The binder covers a surface of phosphopantetheine adenylyltransferase where a helical face, part hydrophobic and part charged, meets a pocket lined by polar loops. It is a 72-residue minibinder with three helices. All structures and effects on binding described here are computed estimates, untested by experiment.

Target sequence: MRALFPGSFDPVTQGHEDILRRAALLFDEVVVCVMSNPNKTGRHPVTERLDRLRAAAQDLANVTVDSHTGGLLIDYCRRAGIDVVVRGVRGVADLDYEMPMARMNHELAGVETLFIAADPALAHVSSTLVTAMGQR

Starting binder, the initial lead: MSLPVQVYILVNQFLGAKDPGERRRLKKELLATLDAGMAELEAAGDEEIDPEHKKDHLYNYKKITIATRQQQ

The predicted pose of the binder on its target:
């Protein structure tokens, strides 16, 4: 069974690396794929994101690193023979967007979505909003 | 009903609609709901959504918008 771990990975975080390693233990093959918008570069060049993922996966023999610019996720899944998409979920708010997308992908392309419970200790603390730690 | 659930429902209704007038109405409504969903995502704070997942969701909605505009 071949799984896809998709994301912007801008940047790659310890949380992403944790999910990738755990997915690699569950599936015969994992493709970790940078999904990028051709009209926006993001904060980090795609080549740097790919290099970071390759470094994170260098001891994982069943992981392939790829990128997909433009098109829907399900278009990639059809082309690459992906049956399962893996997503990390840290909290209930994540599911408000993840569940409808997972349902849509299943209805449109027969792709299943498996959610892995993300480790809250590896959560990225954002400085763009004065988060709960800064508001105390 | 949350905007992400509305998007999901409207995609299914749009793809299943046979009547051209109904398809044009649903297309307009779906595009408007996608715009509202992206605006909600851009306004959401880090406590409301993981910053890394925010980019993923915005990317997804942008791609659905492009695909919807290409449909009759």
């Amino acid at each position: 069974m071949r799984a896809l771990f998709p994301g912007s990975f801008d940047p790659v975080t310890q949380g992403h690396e944790d999910i990738l390693r755990r997915a690699a233990l569950l599936f015969d093959e994992v493709v970790v794929c940078v999904m990028s918008n051709p009209n926006k570069t993001g904060r980090h060049p795609v080549t740097e994101r790919l290099d970071r993922l390759r470094a994170a996966a260098q001891d994982l023999a069943n992981v392939t690193v790829d990128s997909h610019t433009g098109g829907l996720l399900i278009d990639y899944c059809r082309r690459a023979g992906i049956d399962v998409v893996v997503r990390g979920v840290r909290g209930v708010a994540d599911l408000d967007y993840e569940m409808p997308m997972a349902r849509m992908n299943h209805e449109l392309a027969g792709v299943e979505t498996l959610f892995i419970a993300a480790d809250p200790a590896l959560a990225h603390v954002s400085s763009t909003l004065v988060t709960a730690m800064g508001q105390r | 009903m949350s905007l992400p659930v509305q998007v999901y429902i409207l995609v299914n209704q749009f793809l299943g609609a046979k009547d051209p007038g109904e398809r044009r109405r649903l297309k307009k409504e779906l595009l408007a709901t996608l715009d509202a969903g992206m605006a909600e995502l851009e306004a959401a704070g880090d406590e409301e959504i993981d910053p890394e997942h925010k980019k993923d969701h915005l990317y997804n909605y942008k791609k659905i918008t492009i695909a919807t505009r290409q449909q009759q």

Binder helix 1 lies along the target helix spanning D96 to E107, and helix 2 touches target Y97. Binder helix 3 runs from the pocket around target S8, D10 and R87 to target M101 and M104.

## Variant 1: D56E

D56E ranks lower than the starting design. On helix 3, either acid hydrogen-bonds to target S8 and pairs with target R87. However, neighboring binder K55 loses its salt bridge and hydrogen bond to target D10, suggesting that the extra methylene disturbs the surrounding polar network.

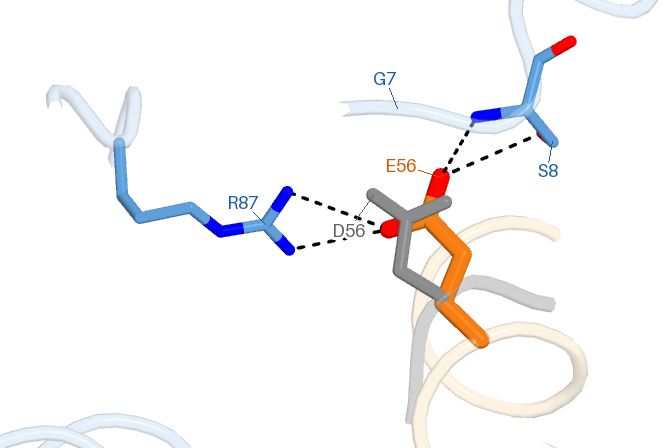
D56E beside target G7, S8 and R87, with the old side chain gray, the new one orange and target residues blue. Dashes in these pictures mark polar contacts in a single prediction; the text follows the consensus of the predictions, so the two can differ.

## Variant 2: P4R+Y61M+I64F

The predicted effect of P4R+Y61M+I64F is strongly negative. In the current lead, these three positions cover the target helix from D96 to M104. The variant cannot be placed reliably, and no single edit can be blamed.

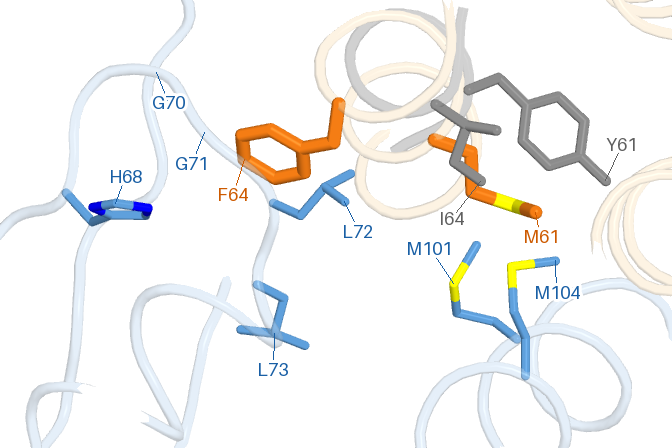
I64F and Y61M, overlaid on the earlier pose near target L72, M101 and M104.

## Variant 3: L15I

L15I is predicted to be harmless, but brings no gain and is not kept. On helix 1, leucine only grazes target L108, whereas isoleucine rests against it. An added hydrophobic contact need not improve a design.

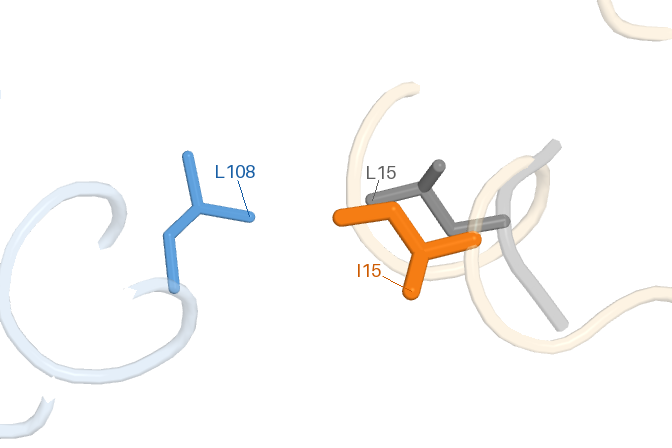
L15I beside target L108.

## Variant 4: L15I+D46N+E48W

L15I+D46N+E48W underperforms in silico. The binder shifts, bringing I15 against target R103 and E107. In its loop, N46 loses the aspartate's hydrogen bond to target T128, and W48 finds no lasting partner. Since L15I alone is neutral, the loop edits or the combination probably carry the cost.

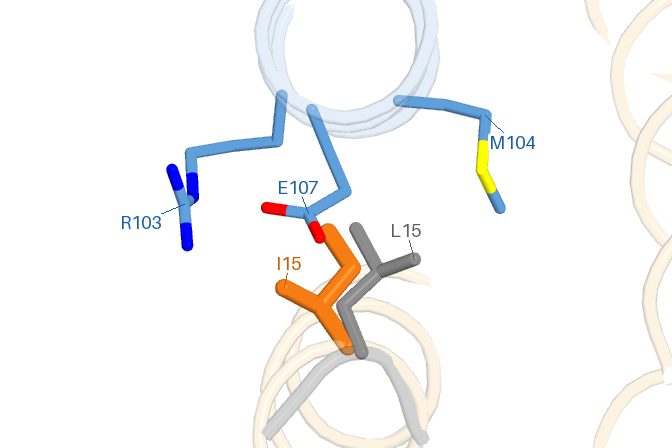
L15I near target R103, M104 and E107, with the old binder overlaid on the new pose.

## Variant 5: G37Y

G37Y ranks far lower than the current lead. This helix 2 glycine sits just within reach of target Y97. An aromatic ring may not fit there, though the variant yields no dependable pose to check.

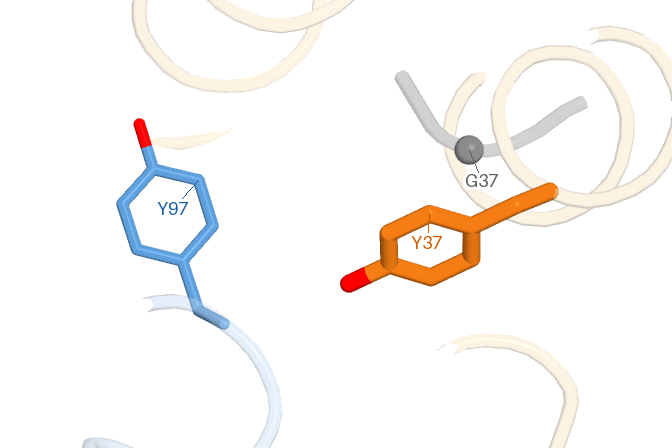
G37Y beside target Y97.

## Variant 6: D46E

D46E is predicted to be very harmful. The loop aspartate hydrogen-bonds to target T128, while glutamate leaves the binder's placement uncertain. With charge unchanged, side-chain length may be what matters.

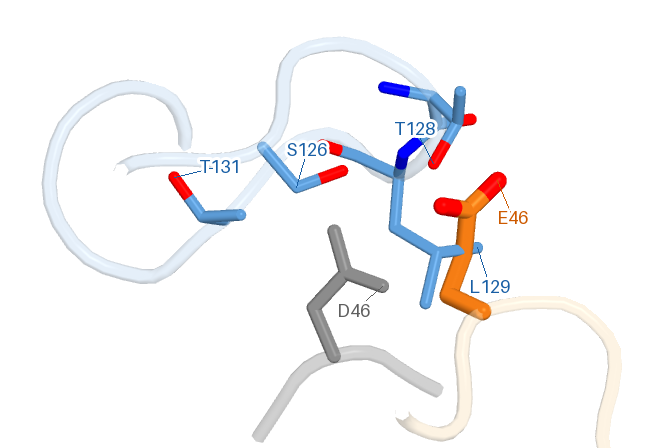
D46E, overlaid on the earlier pose near target S126, T128 and L129.

## Variant 7: I64Y

With I64Y, the design underperforms badly in silico. The helix 3 isoleucine leans on target M104. Tyrosine may be too bulky or polar for this spot, but no trustworthy pose emerges to show it.

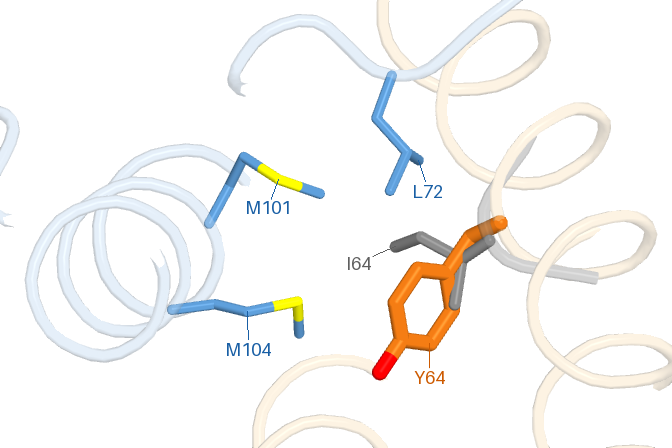
I64Y, overlaid on the earlier pose near target L72, M101 and M104.

## Variant 8: G45I+I49Y+N60I

G45I+I49Y+N60I ranks much lower. In the current lead, loop residue G45 has no stable partner, I49 touches target Y97, and N60 on helix 3 meets target M101. The variant's binding mode is unresolved, so contacts cannot explain the loss.

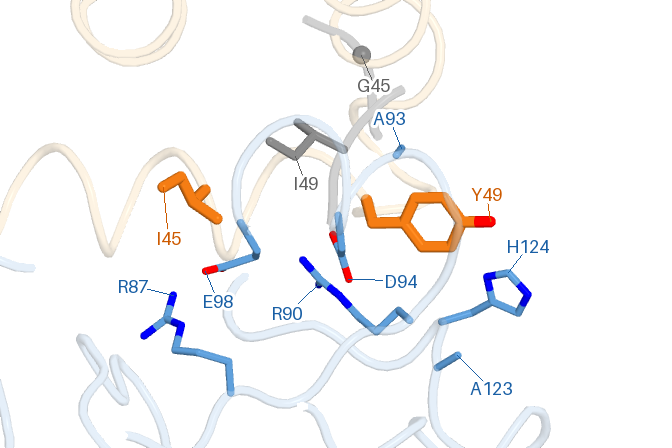
I49Y and G45I near target R90, A93 and D94.

## Variant 9: P4Y+L15N+N60W

For P4Y+L15N+N60W, the predicted effect is sharply negative. Large rings replace binder P4, against target D96, Y97 and P100, and binder N60, against target M101, while position 15 turns polar. Crowding is plausible, but there is no reliable pose and the edits cannot be separated.

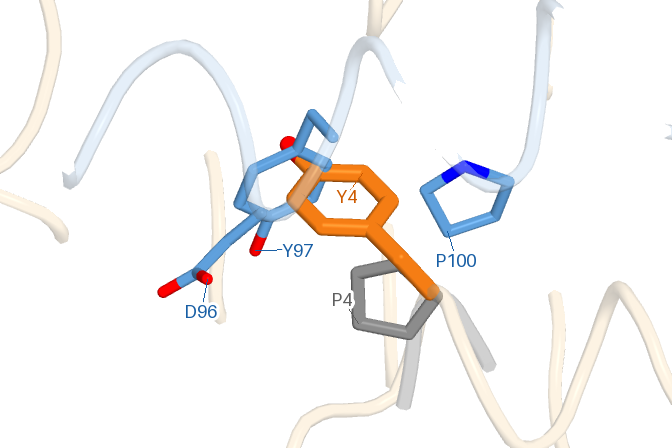
P4Y, overlaid on the earlier pose near target D96, Y97 and P100.

## Variant 10: L15M

L15M ranks lower, so the starting design remains the current lead. Methionine, like leucine, only brushes target L108. The cost may be indirect: binder Y8 loses its hydrogen bond to target E107, and binder P4 loses contact with target D96.

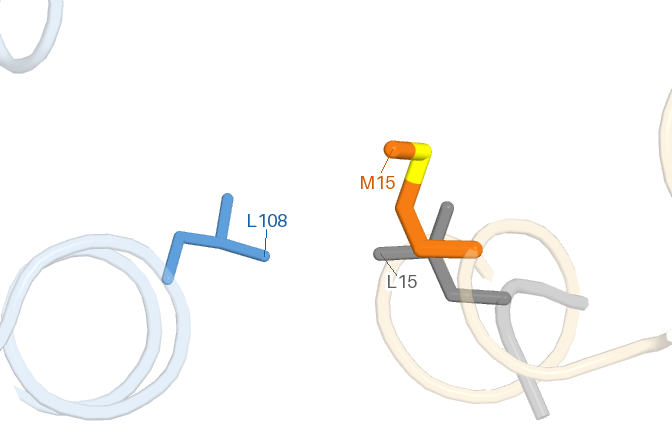
L15M beside target L108.

## Variant 11: I64L

I64L outperforms the starting design in silico and becomes the current lead. Where isoleucine meets only target M104, leucine reaches P100 and M101 too. The binder shifts, with its V7 settling on target P100 and its N12 hydrogen-bonding to target R103. Leucine branches farther from the backbone, which may let it fill this nonpolar patch without the bulk of an aromatic ring.

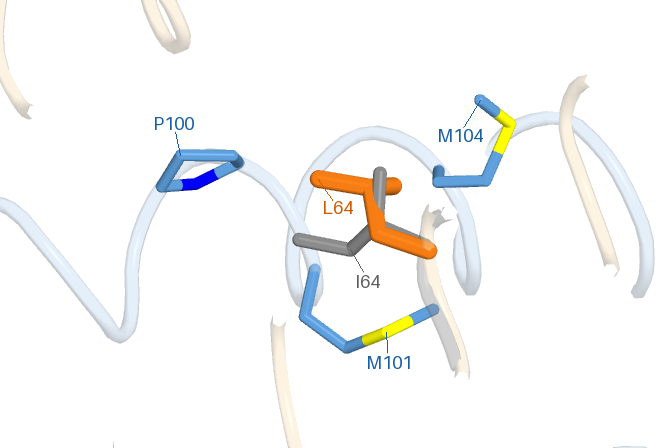
I64L near target P100, M101 and M104, with the old binder overlaid on the new pose.

## Variant 12: P4F

Added to the I64L design, P4F is predicted to be very harmful. Both side chains lie against target D96 and Y97, so local contacts do not explain the drop. Proline's compact, rigid ring may suit the beginning of helix 1.

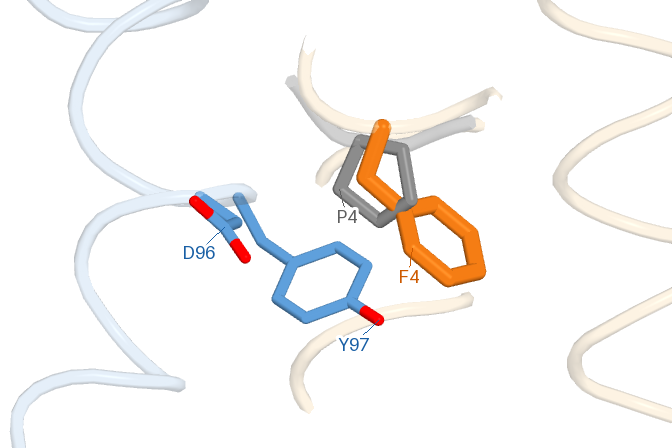
P4F beside target D96 and Y97.

## Variant 13: K63Q

K63Q ranks far higher and joins I64L in the current lead. On helix 3, lysine touches target L72 and hydrogen-bonds to the backbone of target G71. Glutamine keeps both interactions, adding a hydrogen bond to the target L73 backbone and contact with target M101. Its amide can both donate and accept hydrogen bonds, which probably suits this backbone better than lysine, a donor only. Elsewhere, binder E42 gains a salt bridge with target K40.

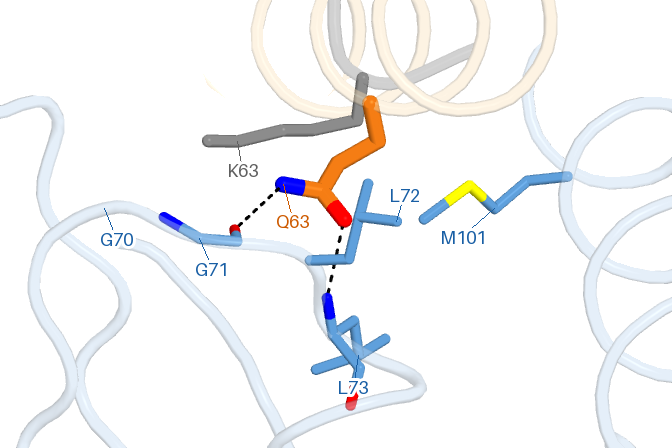
K63Q near target G71, L72, L73 and M101.

## Variant 14: Y8G+E52D+A67Q

Y8G+E52D+A67Q is predicted to be helpful, and all three edits enter the current lead. Glycine gives up the tyrosine's packing against target M99 and P100, while binder V11 gains contact with P100.

Early in helix 3, D52 keeps the glutamate's hydrogen bonds to target S8 and the F9 backbone, and adds others to target H16, S127 and the D10 backbone. The shorter acid seems to fit the pocket more closely. At the other end, Q67 retains alanine's contact with target L72, extends to target M104 and L108, and hydrogen-bonds to target N105. No variant isolates any of these edits, so the credit belongs to the set.

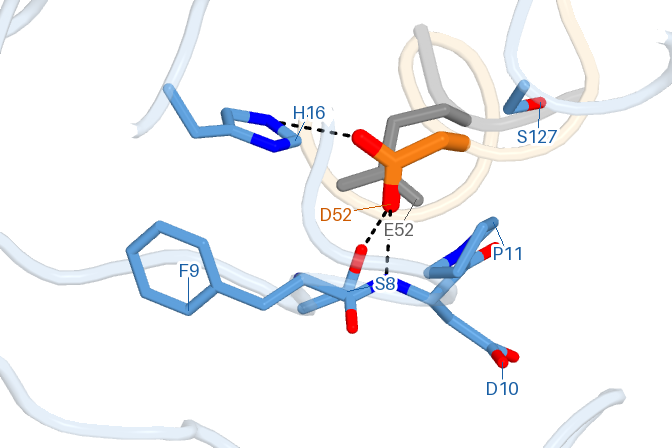
E52D among target S8, F9, D10, H16 and S127.

## Variant 15: P51L

P51L severely underperforms the current lead in silico. Proline, at the start of helix 3, rests against target R43, whereas leucine holds no lasting contact. The binder shifts and, despite new salt bridges, its D50 loses a hydrogen bond to the target S127 backbone. Proline may help position this end of the helix.

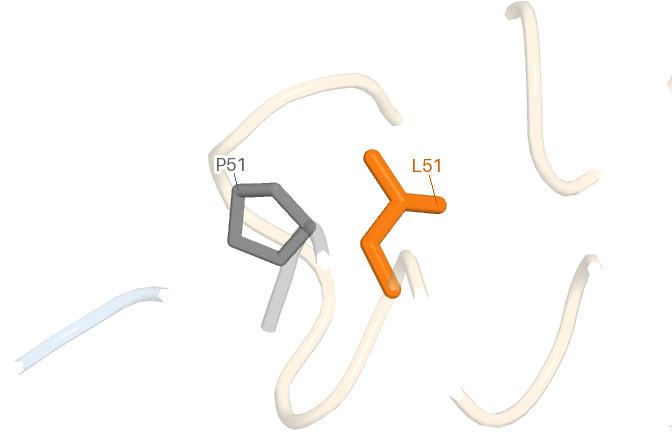
P51L, with the old binder overlaid on the new pose and no target residue near enough to draw.

## Variant 16: Y61F

Y61F leaves the ranking essentially unchanged and is not carried forward. Either ring on helix 3 lies against target Y97, suggesting that the hydroxyl contributes little.

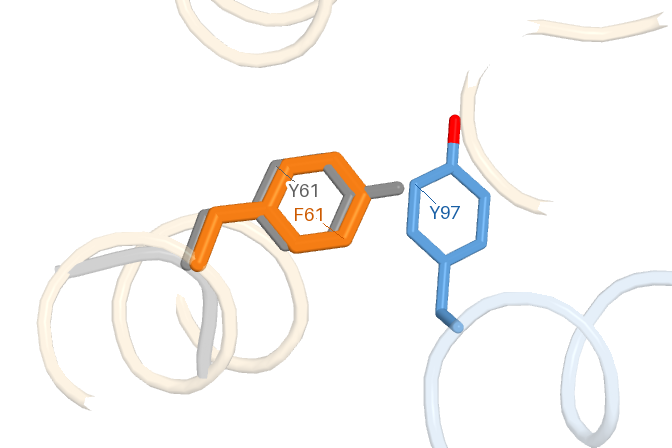
Y61F beside target Y97.

## The final design and what the target favors

The best design overall is Y8G+E52D+K63Q+I64L+A67Q, which ranks far higher than the start and has a confidently predicted interface.

Final sequence: MSLPVQVGILVNQFLGAKDPGERRRLKKELLATLDAGMAELEAAGDEEIDPDHKKDHLYNYKQLTIQTRQQQ

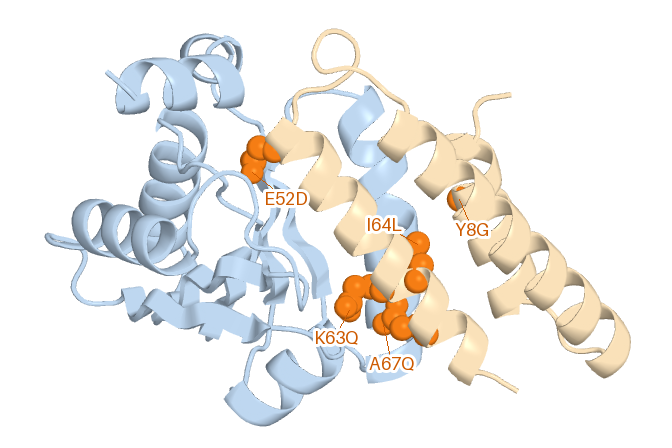
The final complex, with the target pale blue, the binder pale orange and side chains that differ from the start as orange spheres.

The predictions favor an interface carried mainly by binder helix 3. At its polar end, they favor short acids at 52 and 56, which bond to the target's S8 loop, H16 and R87. Farther along, they favor glutamine at 63 for the backbone of target G71 and L73, and leucine at 64 for target P100, M101 and M104. Either tyrosine or phenylalanine serves at 61 against target Y97. Glutamine at 67 reaches target N105, though it, D52 and G8 are supported only as a group.

The predictions also favor keeping binder P4, P51, G37 and D46. They argue against aromatic rings at 4, 37 and 64, methionine at 15, and longer acids at 46 and 56.